# Side-chain substitutions in a nanobody directed at Bilophila phosphoglycolate phosphatase

A protein surface that mixes acidic, basic and nonpolar groups poses a problem of compensation: a binder must pay for the water it strips from polar atoms with well-placed contacts of its own. The site considered here, formed by helices and loops of phosphoglycolate phosphatase from Bilophila, is such a surface. The binder is a nanobody of 123 residues.

Target sequence: MNKQNHHAAIFDLDGTLLDTLDDLANAANAALHSAGYPQHPVAAYRQFVGNGLRMLVRRALPEGEADRVGPAGFEALVERTGANYARDWAVKTRPYPHIPELLQELQRRGIPLAVVTNKPHEWTLHMLKHYFPESPFLFIQGAMPNLPHKPDPTGALNAARHLDSIPNETVFVGDSNVDMLTAHNAGMTAVGVDWGFRGAQELKESGADKILYDPLELLPFFEKYAS

Starting nanobody sequence: QWQLVESGGGLVQAGGSLRLSCTASGFTKSDYAMGWYRQTAGNEREWVAFITTQGGAAYADSVKGRFTISRDNAKNTVYLQMNSLKPEDTAVYYCAAARFAGRFKRDGAIDYWGQGTPVTVSS

This is the structural model for those sequences.
């Protein structure tokens, strides 16, 4: 049983707050199709998402093909995928059940909240404004050219500082091994969510300290008092 | 000795505005999240707002859009700008400091409290 007092929460976006799988898959599949490559079932993208847009495209291409087409060819596919997604990012994307209720309750309790994601920063800002217009987040960090992606802890540590929290009193909530490694690299509590893209087995294998099956199960982390 | 000293309270008509100030003496507020609570007779103190050391602010639902918290670390002062005041905002307002912003509202683990400044909003 986890009895630590926690004072802040940091969330991943894709597969944690928002179910973005269909819209990401459709954007990538359209780019693959136009370039003459095989498409994938939407479910396959569960394994492609989490390490940024470039890695998503690399994983979706046939083995070795990103290298064979060379830097310019690969970047063209990344740009096309990005353009497709920029057009159609909100077609099927929705918050997971109980996420709005969780965020509202955490905000009501005065818990400082942040988002840290490998999704491009401008997209992250637009999506959060669209889906959570009364934003409860005090800090939002998507991917930027001069910031290392998760599992590097830099973004998470910056978020904790902006929330006036220390790592061992901060939960990092995510759906993939990237998030669990990020939490551990930052010295935070690793909270995995089963409802996302990767599921409980990967979360357990990557060292989740707790696995949630419903967003409201996060609330007990914020009910204990220090004494 | 260090203290939190509130000022700016008083009587105001409904729809009016007040600005509360809270100045620290004897310590540096830059290491603390700062906040405001309020208390009506016969009730527990209720959280109103907090501001992190980095300037991130959060508000209780009852005051969102009407109240703004800010800080001036050079002056060791935190402010609460209260606009569109309602009779329900009548209370004694307390400044508070805590080392972690997440301690506001949950467990009363506030490190330092001010003495309170009364605010009355008449109809």
């Amino acid at each position: 049983m986890n009895k630590q007092n926690h004072h802040a929460a940091i969330f991943d976006l894709d597969g944690t707050l928002l179910d973005t799988l269909d819209d990401l898959a459709n954007a990538a599949n359209a780019a693959l199709h136009s370039a003459g490559y095989p498409q994938h079932p939407v479910a396959a993208y569960r394994q492609f998402v989490g390490n940024g847009l470039r890695m998503l495209v690399r994983r979706a291409l046939p083995e070795g093909e990103a290298d064979r087409v060379g830097p310019a060819g690969f970047e063209a596919l990344v740009e096309r995928t990005g353009a497709n997604y920029a057009r159609d990012w909100a077609v099927k994307t929705r918050p997971y059940p109980h996420i709005p209720e969780l965020l509202q309750e955490l905000q009501r309790r005065g818990i400082p909240l942040a988002v840290v994601t490998n999704k491009p920063h401008e997209w992250t800002l637009h999506m959060l404004k669209h889906y959570f217009p009364e934003s409860p987040f005090l800090f939002i960090q998507g991917a930027m050219p001069n910031l290392p992606h998760k599992p590097d802890p830099t973004g998470a540590l910056n978020a904790a500082r902006h929330l006036d929290s220390i790592p061992n009193e901060t939960v990092f909530v995510g759906d993939s091994n990237v998030d669990m490694l990020t939490a551990h690299n930052a010295g935070m509590t690793a909270v995995g969510v089963d409802w996302g893209f990767r599921g409980a087995q990967e979360l357990k294998e990557s060292g989740a300290d707790k696995i949630l099956y419903d967003p409201l199960e996060l609330l007990p982390f914020f009910e204990k008092y220090a004494s | 000795q260090w203290q939190l000293v509130e000022s700016g309270g008083g009587l105001v008509q409904a729809g009016g505005s007040l600005r509360l100030s809270c100045t620290a003496s004897g310590f540096t507020k830059s290491d603390y999240a700062m906040g405001w609570y309020r208390q009506t007779a016969g009730n527990e103190r209720e959280w109103v707002a907090f501001i992190t050391t980095q300037g991130g602010a959060a508000y209780a639902d009852s005051v969102k859009g009407r109240f703004t918290i800010s800080r001036d670390n050079a002056k060791n002062t935190v402010y609460l700008q209260m606009n569109s005041l309602k009779p329900e905002d009548t209370a004694v307002y307390y400044c508070a400091a805590a080392r972690f912003a997440g301690r506001f509202k949950r467990d009363g683990a506030i490190d330092y409290w001010g003495q309170g400044t009364p605010v009355t909003v008449s109809s």

All structures and binding effects described here come from computation rather than measurement. Residues are numbered sequentially along each chain, not by an antibody scheme. Each candidate is made from, and compared with, the best design up to that point, called the reference. The first reference is the starting nanobody, which has no reliably predicted position on the target.

## T52A

Predicted binding to the target drops with T52A. This substitution in the binder's second complementarity-determining region (CDR2) removes a hydroxyl and a methyl group. Neither version can be placed with confidence, so no particular contact explains the loss. Thr52 is retained.

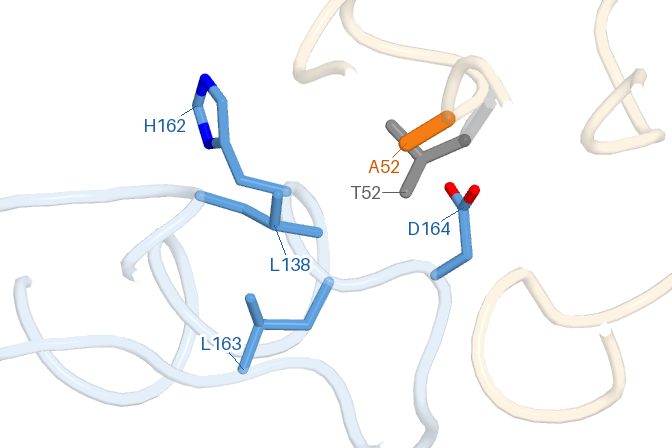
T52A is shown near target Leu138, His162, Leu163 and Asp164, with the old side chain in gray, the new one in orange and target residues in blue. Throughout, dashed lines are the polar contacts of just the one model drawn; only those that persist from model to model count as bonds in the text.

## G102L

G102L is computed to be unfavorable for binding. Leucine adds bulk to CDR3 and restricts a backbone that glycine leaves flexible. Either effect could matter, but both complexes are too uncertain to tell, and Gly102 stays.

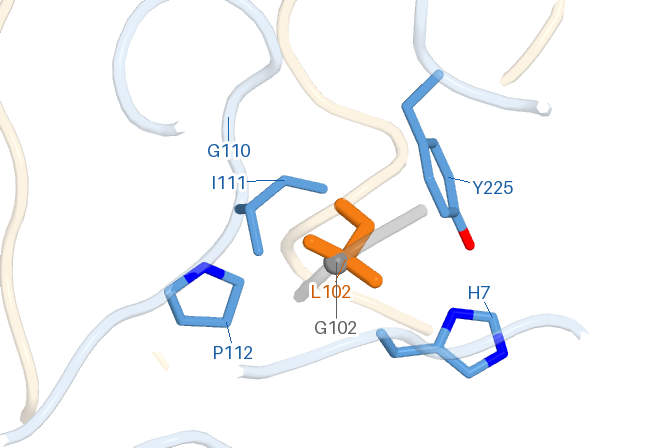
G102L is shown with target His7, Gly110, Ile111, Pro112 and Tyr225.

## R106M

The R106M candidate is predicted to bind less tightly than the reference. Methionine keeps a long side chain at this CDR3 position but removes its positive charge. With no dependable binding geometry before or after, the cause remains open, and Arg106 is kept.

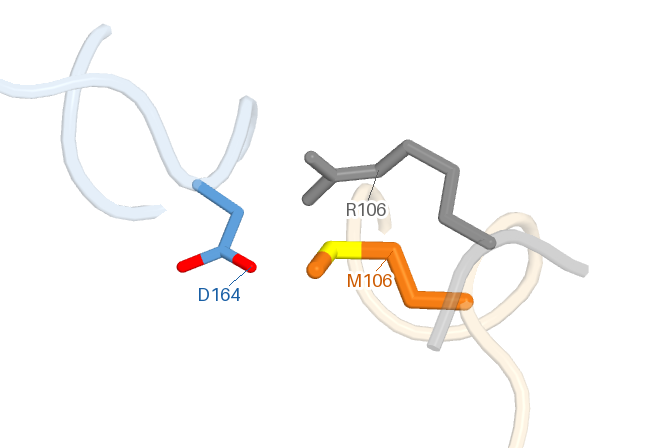
R106M is shown near target Asp164, with the old binder laid onto the new pose.

## F100R

Given F100R, the nanobody is expected to bind the target far better. A well-defined complex now appears, in which Arg100 of CDR3 lies against target Ile166 and forms a salt bridge with target Glu169. Arginine plausibly suits this spot because its methylene chain can cover nonpolar surface while its guanidinium group pairs with a carboxylate, which phenylalanine cannot do. This candidate becomes the reference.

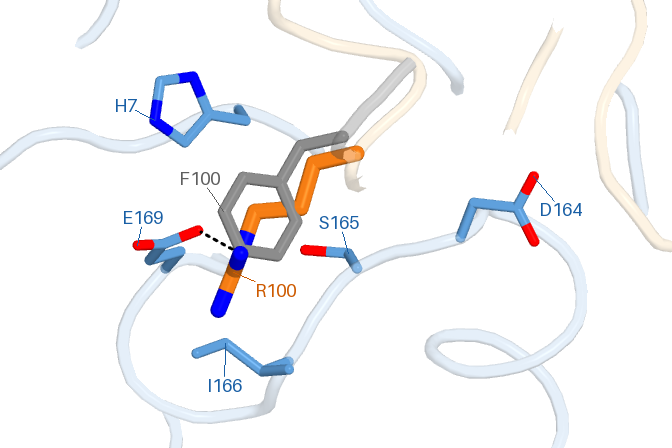
F100R is shown with target His7, Asp164, Ser165, Ile166 and Glu169.

## G56E, A57S and R100N

With G56E, A57S and R100N together, modelled binding falls sharply. In the reference, Gly56 and Ala57 of CDR2 only graze target Leu138, while Arg100 engages target Ile166 and Glu169. The candidate has no reliable placement. A short, neutral asparagine cannot reproduce the salt bridge, although the CDR2 substitutions may also contribute to the loss. None is carried forward.

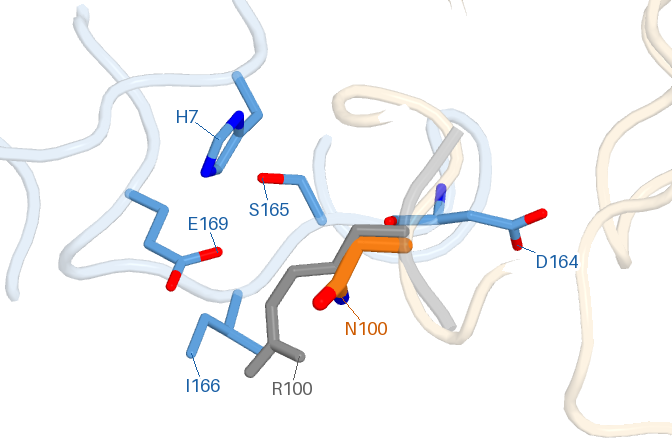
R100N is shown with target His7, Asp164, Ile166 and Glu169, with the candidate laid onto the earlier design's pose.

## R99G

R99G is predicted to be unfavorable for binding. Arg99 of CDR3 makes only marginal contact with target Asp164, yet the complex becomes uncertain without it. So slight a contact explains little; the arginine may support the loop's shape or attract the acidic residue at longer range. The reference is unchanged.

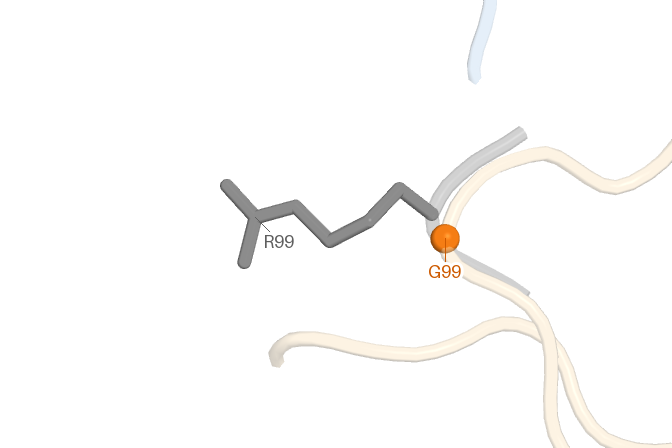
R99G is shown with no target residue close enough to be drawn.

## A57W

The modelled A57W complex is far weaker than that of the reference. Binder Ala57 just brushes target Leu138, and with tryptophan in its place the nanobody loses its defined position. The indole may simply be too large, since a light contact need not imply room to fill. Ala57 remains.

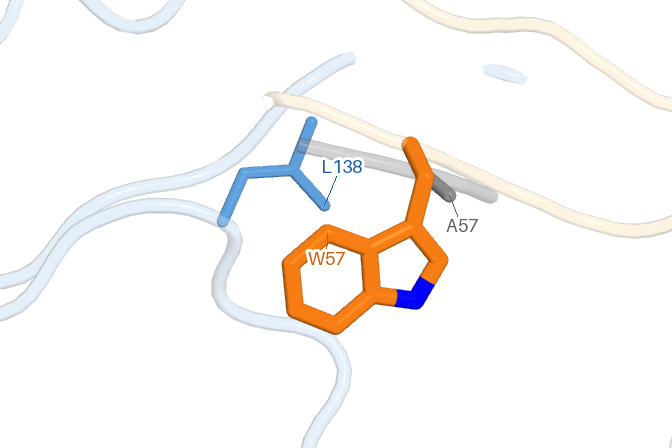
A57W is shown beside target Leu138, with the candidate laid onto the earlier design's pose.

## R103L

If the nanobody is given R103L, it is expected to bind far better. Arg103 of CDR3 rests on target His7, hydrogen-bonds to it and forms a salt bridge with target Glu169, whereas leucine keeps only the packing against His7. Elsewhere, binder Trp47 loses contact with target Gly110, the backbone of binder Gly102 loses its hydrogen bond to target Tyr225, and binder Arg106 is no longer near the like charge of target Lys224.

The prediction therefore improves even as polar contacts disappear. Leucine may cover His7 at a lower desolvation cost, while Glu169 already has a partner in binder Arg100, and relief of repulsion could also help. This candidate becomes the reference.

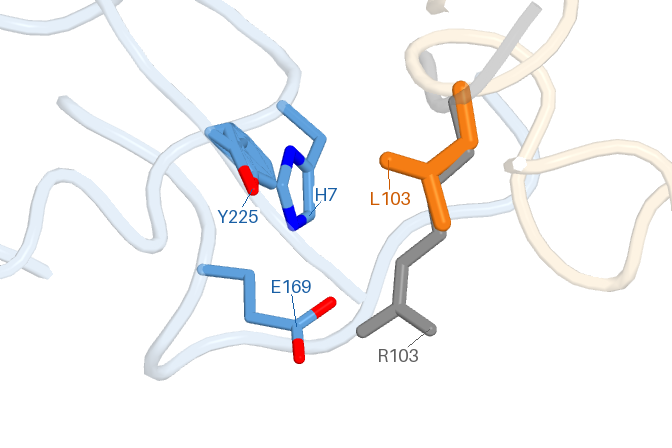
R103L is shown with target His7, Glu169 and Tyr225.

## Q54A, K105R and D107A

Predicted binding rises with Q54A, K105R and D107A. In CDR2, Ala54 gives up the glutamine's hydrogen bond to target Arg161 but still lies against target His162. In CDR3, Arg105 preserves the lysine's hydrogen bond to the backbone of target Arg108 and its contact with target Arg109. It exchanges packing against target Gly110 for target Tyr225, and comes close to the positive charge of Arg108.

Binder position 107 has no persistent target contact as either residue, but neighboring Arg106 gains a salt bridge with target Glu223. The new packing and ion pair may outweigh the costs, though no substitution can be credited alone. All three enter the reference.

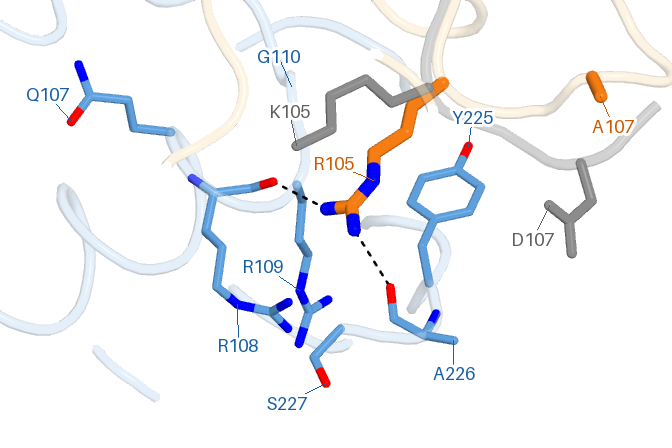
K105R and D107A are shown with target residues including Gln107, Arg108, Arg109, Gly110 and Tyr225.

## T53Y, L103N and R106L

The combination of T53Y, L103N and R106L is computed to be strongly unfavorable. In the reference, Thr53 sits against target Asp164 and hydrogen-bonds to it through both backbone and side chain. Binder Leu103 covers target His7, and binder Arg106 engages target Glu223 and Tyr225. The candidate cannot be placed reliably. Added bulk at 53, added polarity at 103 and lost charge at 106 are all plausible causes, and none of the substitutions is kept.

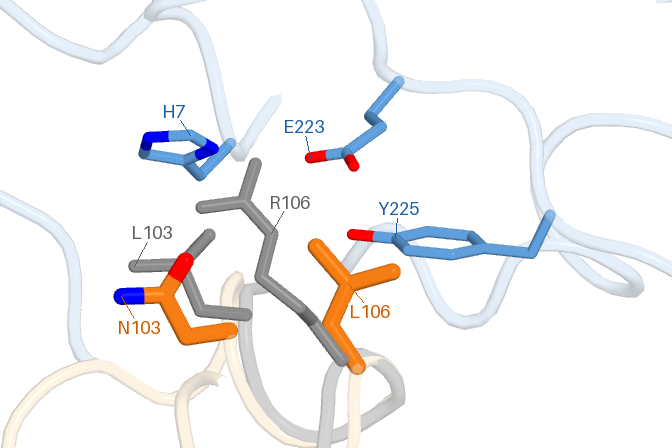
L103N and R106L are shown with target His7, Glu223 and Tyr225, with the candidate laid onto the earlier design's pose.

## A54T, A57Y and L103H

The candidate carrying A54T, A57Y and L103H is predicted to bind far less tightly than the reference. Its Thr54 keeps the contact with target His162 and adds a hydrogen bond to that residue's backbone, Tyr57 still only skims target Leu138, and His103 still meets target His7. However, binder Arg106 loses its salt bridge with target Glu223. These modest changes do not readily explain so large a decline; bulk at 57 or polarity at 103 may carry a hidden cost. The reference stands.

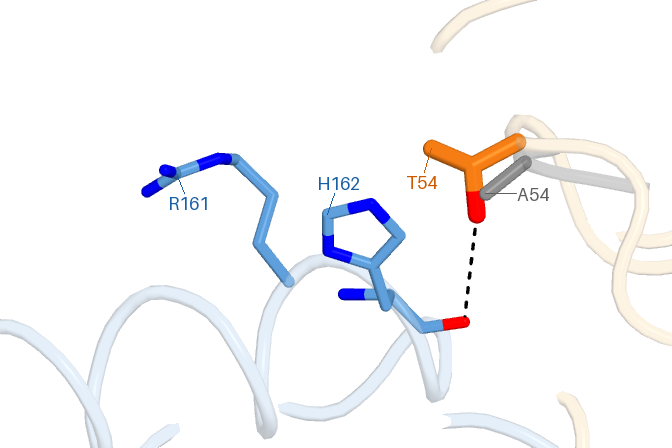
A54T is shown with target Arg161 and His162.

## A54T, A101Y and R105D

Given A54T, A101Y and R105D, the nanobody is expected to bind far worse. In the reference, Ala54 touches target His162, Ala101 shares a backbone-to-backbone hydrogen bond with target Asp164, and Arg105 contacts target Arg108, Arg109 and Tyr225. No trustworthy arrangement remains after substitution. Aspartate might seem suited to the target's arginines, but it is probably too short to reproduce the packing, and tyrosine could disturb the backbone pairing. The effects cannot be separated, and all three substitutions are set aside.

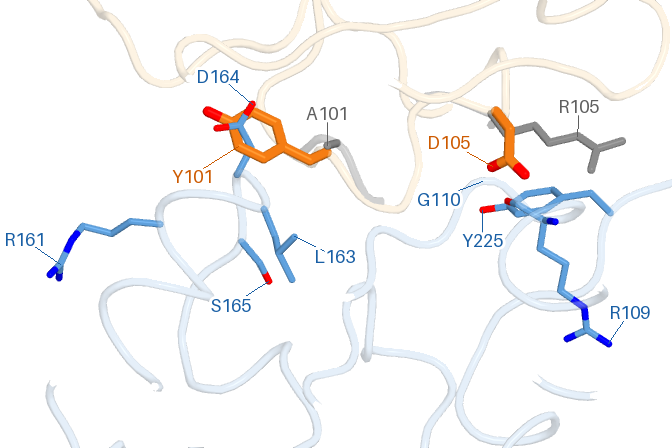
A101Y and R105D are shown with target Arg109, Gly110, Asp164 and Tyr225, with the candidate laid onto the earlier design's pose.

## R106N

Modelled binding stays about level with R106N. Binder Asn106 loses the salt bridge to target Glu223 but continues to lie against target Tyr225. The ion pair thus appears to add little net stability, as is common when charges are well solvated. The reference keeps Arg106.

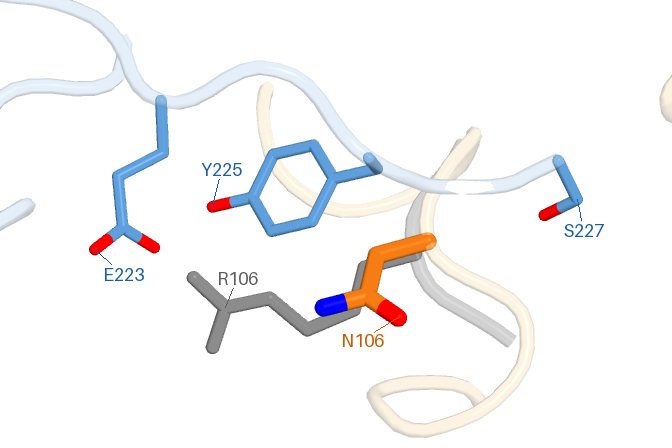
R106N is shown with target Glu223, Tyr225 and Ser227.

## A109S

A109S is predicted to be roughly neutral for binding. Neither alanine nor serine at this CDR3 position makes lasting contact with the target, consistent with a small hydroxyl being tolerated without benefit. Ala109 is retained.

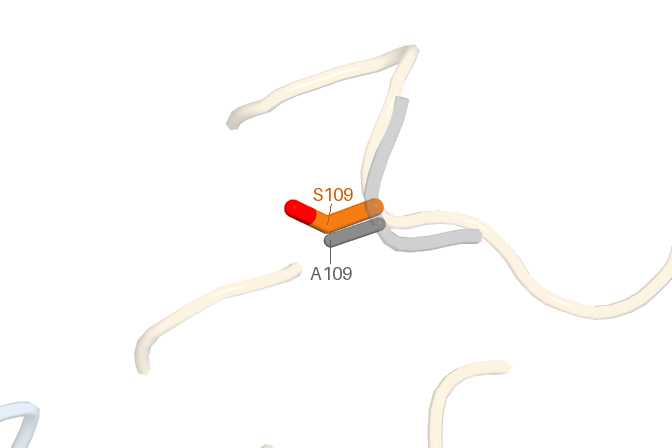
A109S is shown with no target residue near enough to be drawn.

## The design carrying Q54A, F100R, R103L, K105R and D107A

The best design overall carries these five substitutions. It has a confidently modelled interface and is predicted to bind far better than the starting nanobody.

Final nanobody sequence: QWQLVESGGGLVQAGGSLRLSCTASGFTKSDYAMGWYRQTAGNEREWVAFITTAGGAAYADSVKGRFTISRDNAKNTVYLQMNSLKPEDTAVYYCAAARRAGLFRRAGAIDYWGQGTPVTVSS

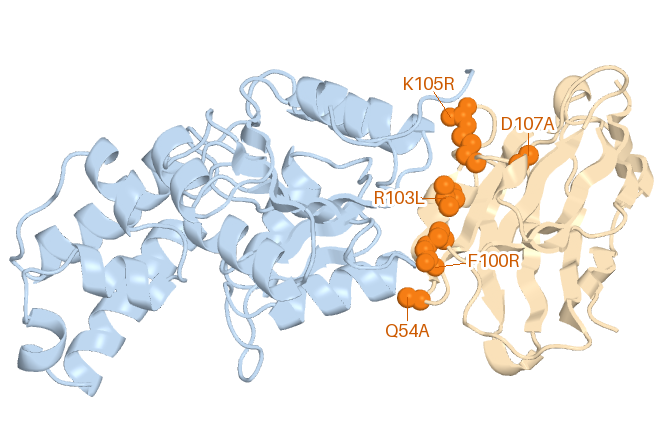
The whole final complex is shown with the target in pale blue, the binder in pale orange and side chains that differ from the start as orange spheres.

The predictions favor an interface carried by CDR3 and CDR2. The clearest preferences are for arginine at binder position 100, spanning target Ile166 and Glu169, and for nonpolar leucine at 103 against target His7. Arginine at 105, reaching target Arg108, Arg109 and Tyr225, and alanine at 101, pairing with the backbone of target Asp164, have support only from combined substitutions. Position 106 accepts arginine or asparagine against target Tyr225, although methionine fares worse in the starting design.

In CDR2, the favored side chains are small: Thr52 and Thr53 hydrogen-bond to the target's His162 backbone and Asp164, respectively, and Ala54 rests on His162. In the final complex the framework also contributes, with Trp47 against target Gly110 and Lys64 hydrogen-bonded to target Gln107.

The predictions argue against a bulky aromatic at binder position 57, leucine in place of Gly102, and truncation of Thr52 or Arg99. They also caution against pursuing salt bridges for their own sake: one accompanies a large gain at position 100, another proves dispensable at 106, and the one at 103 is better given up for a nonpolar side chain.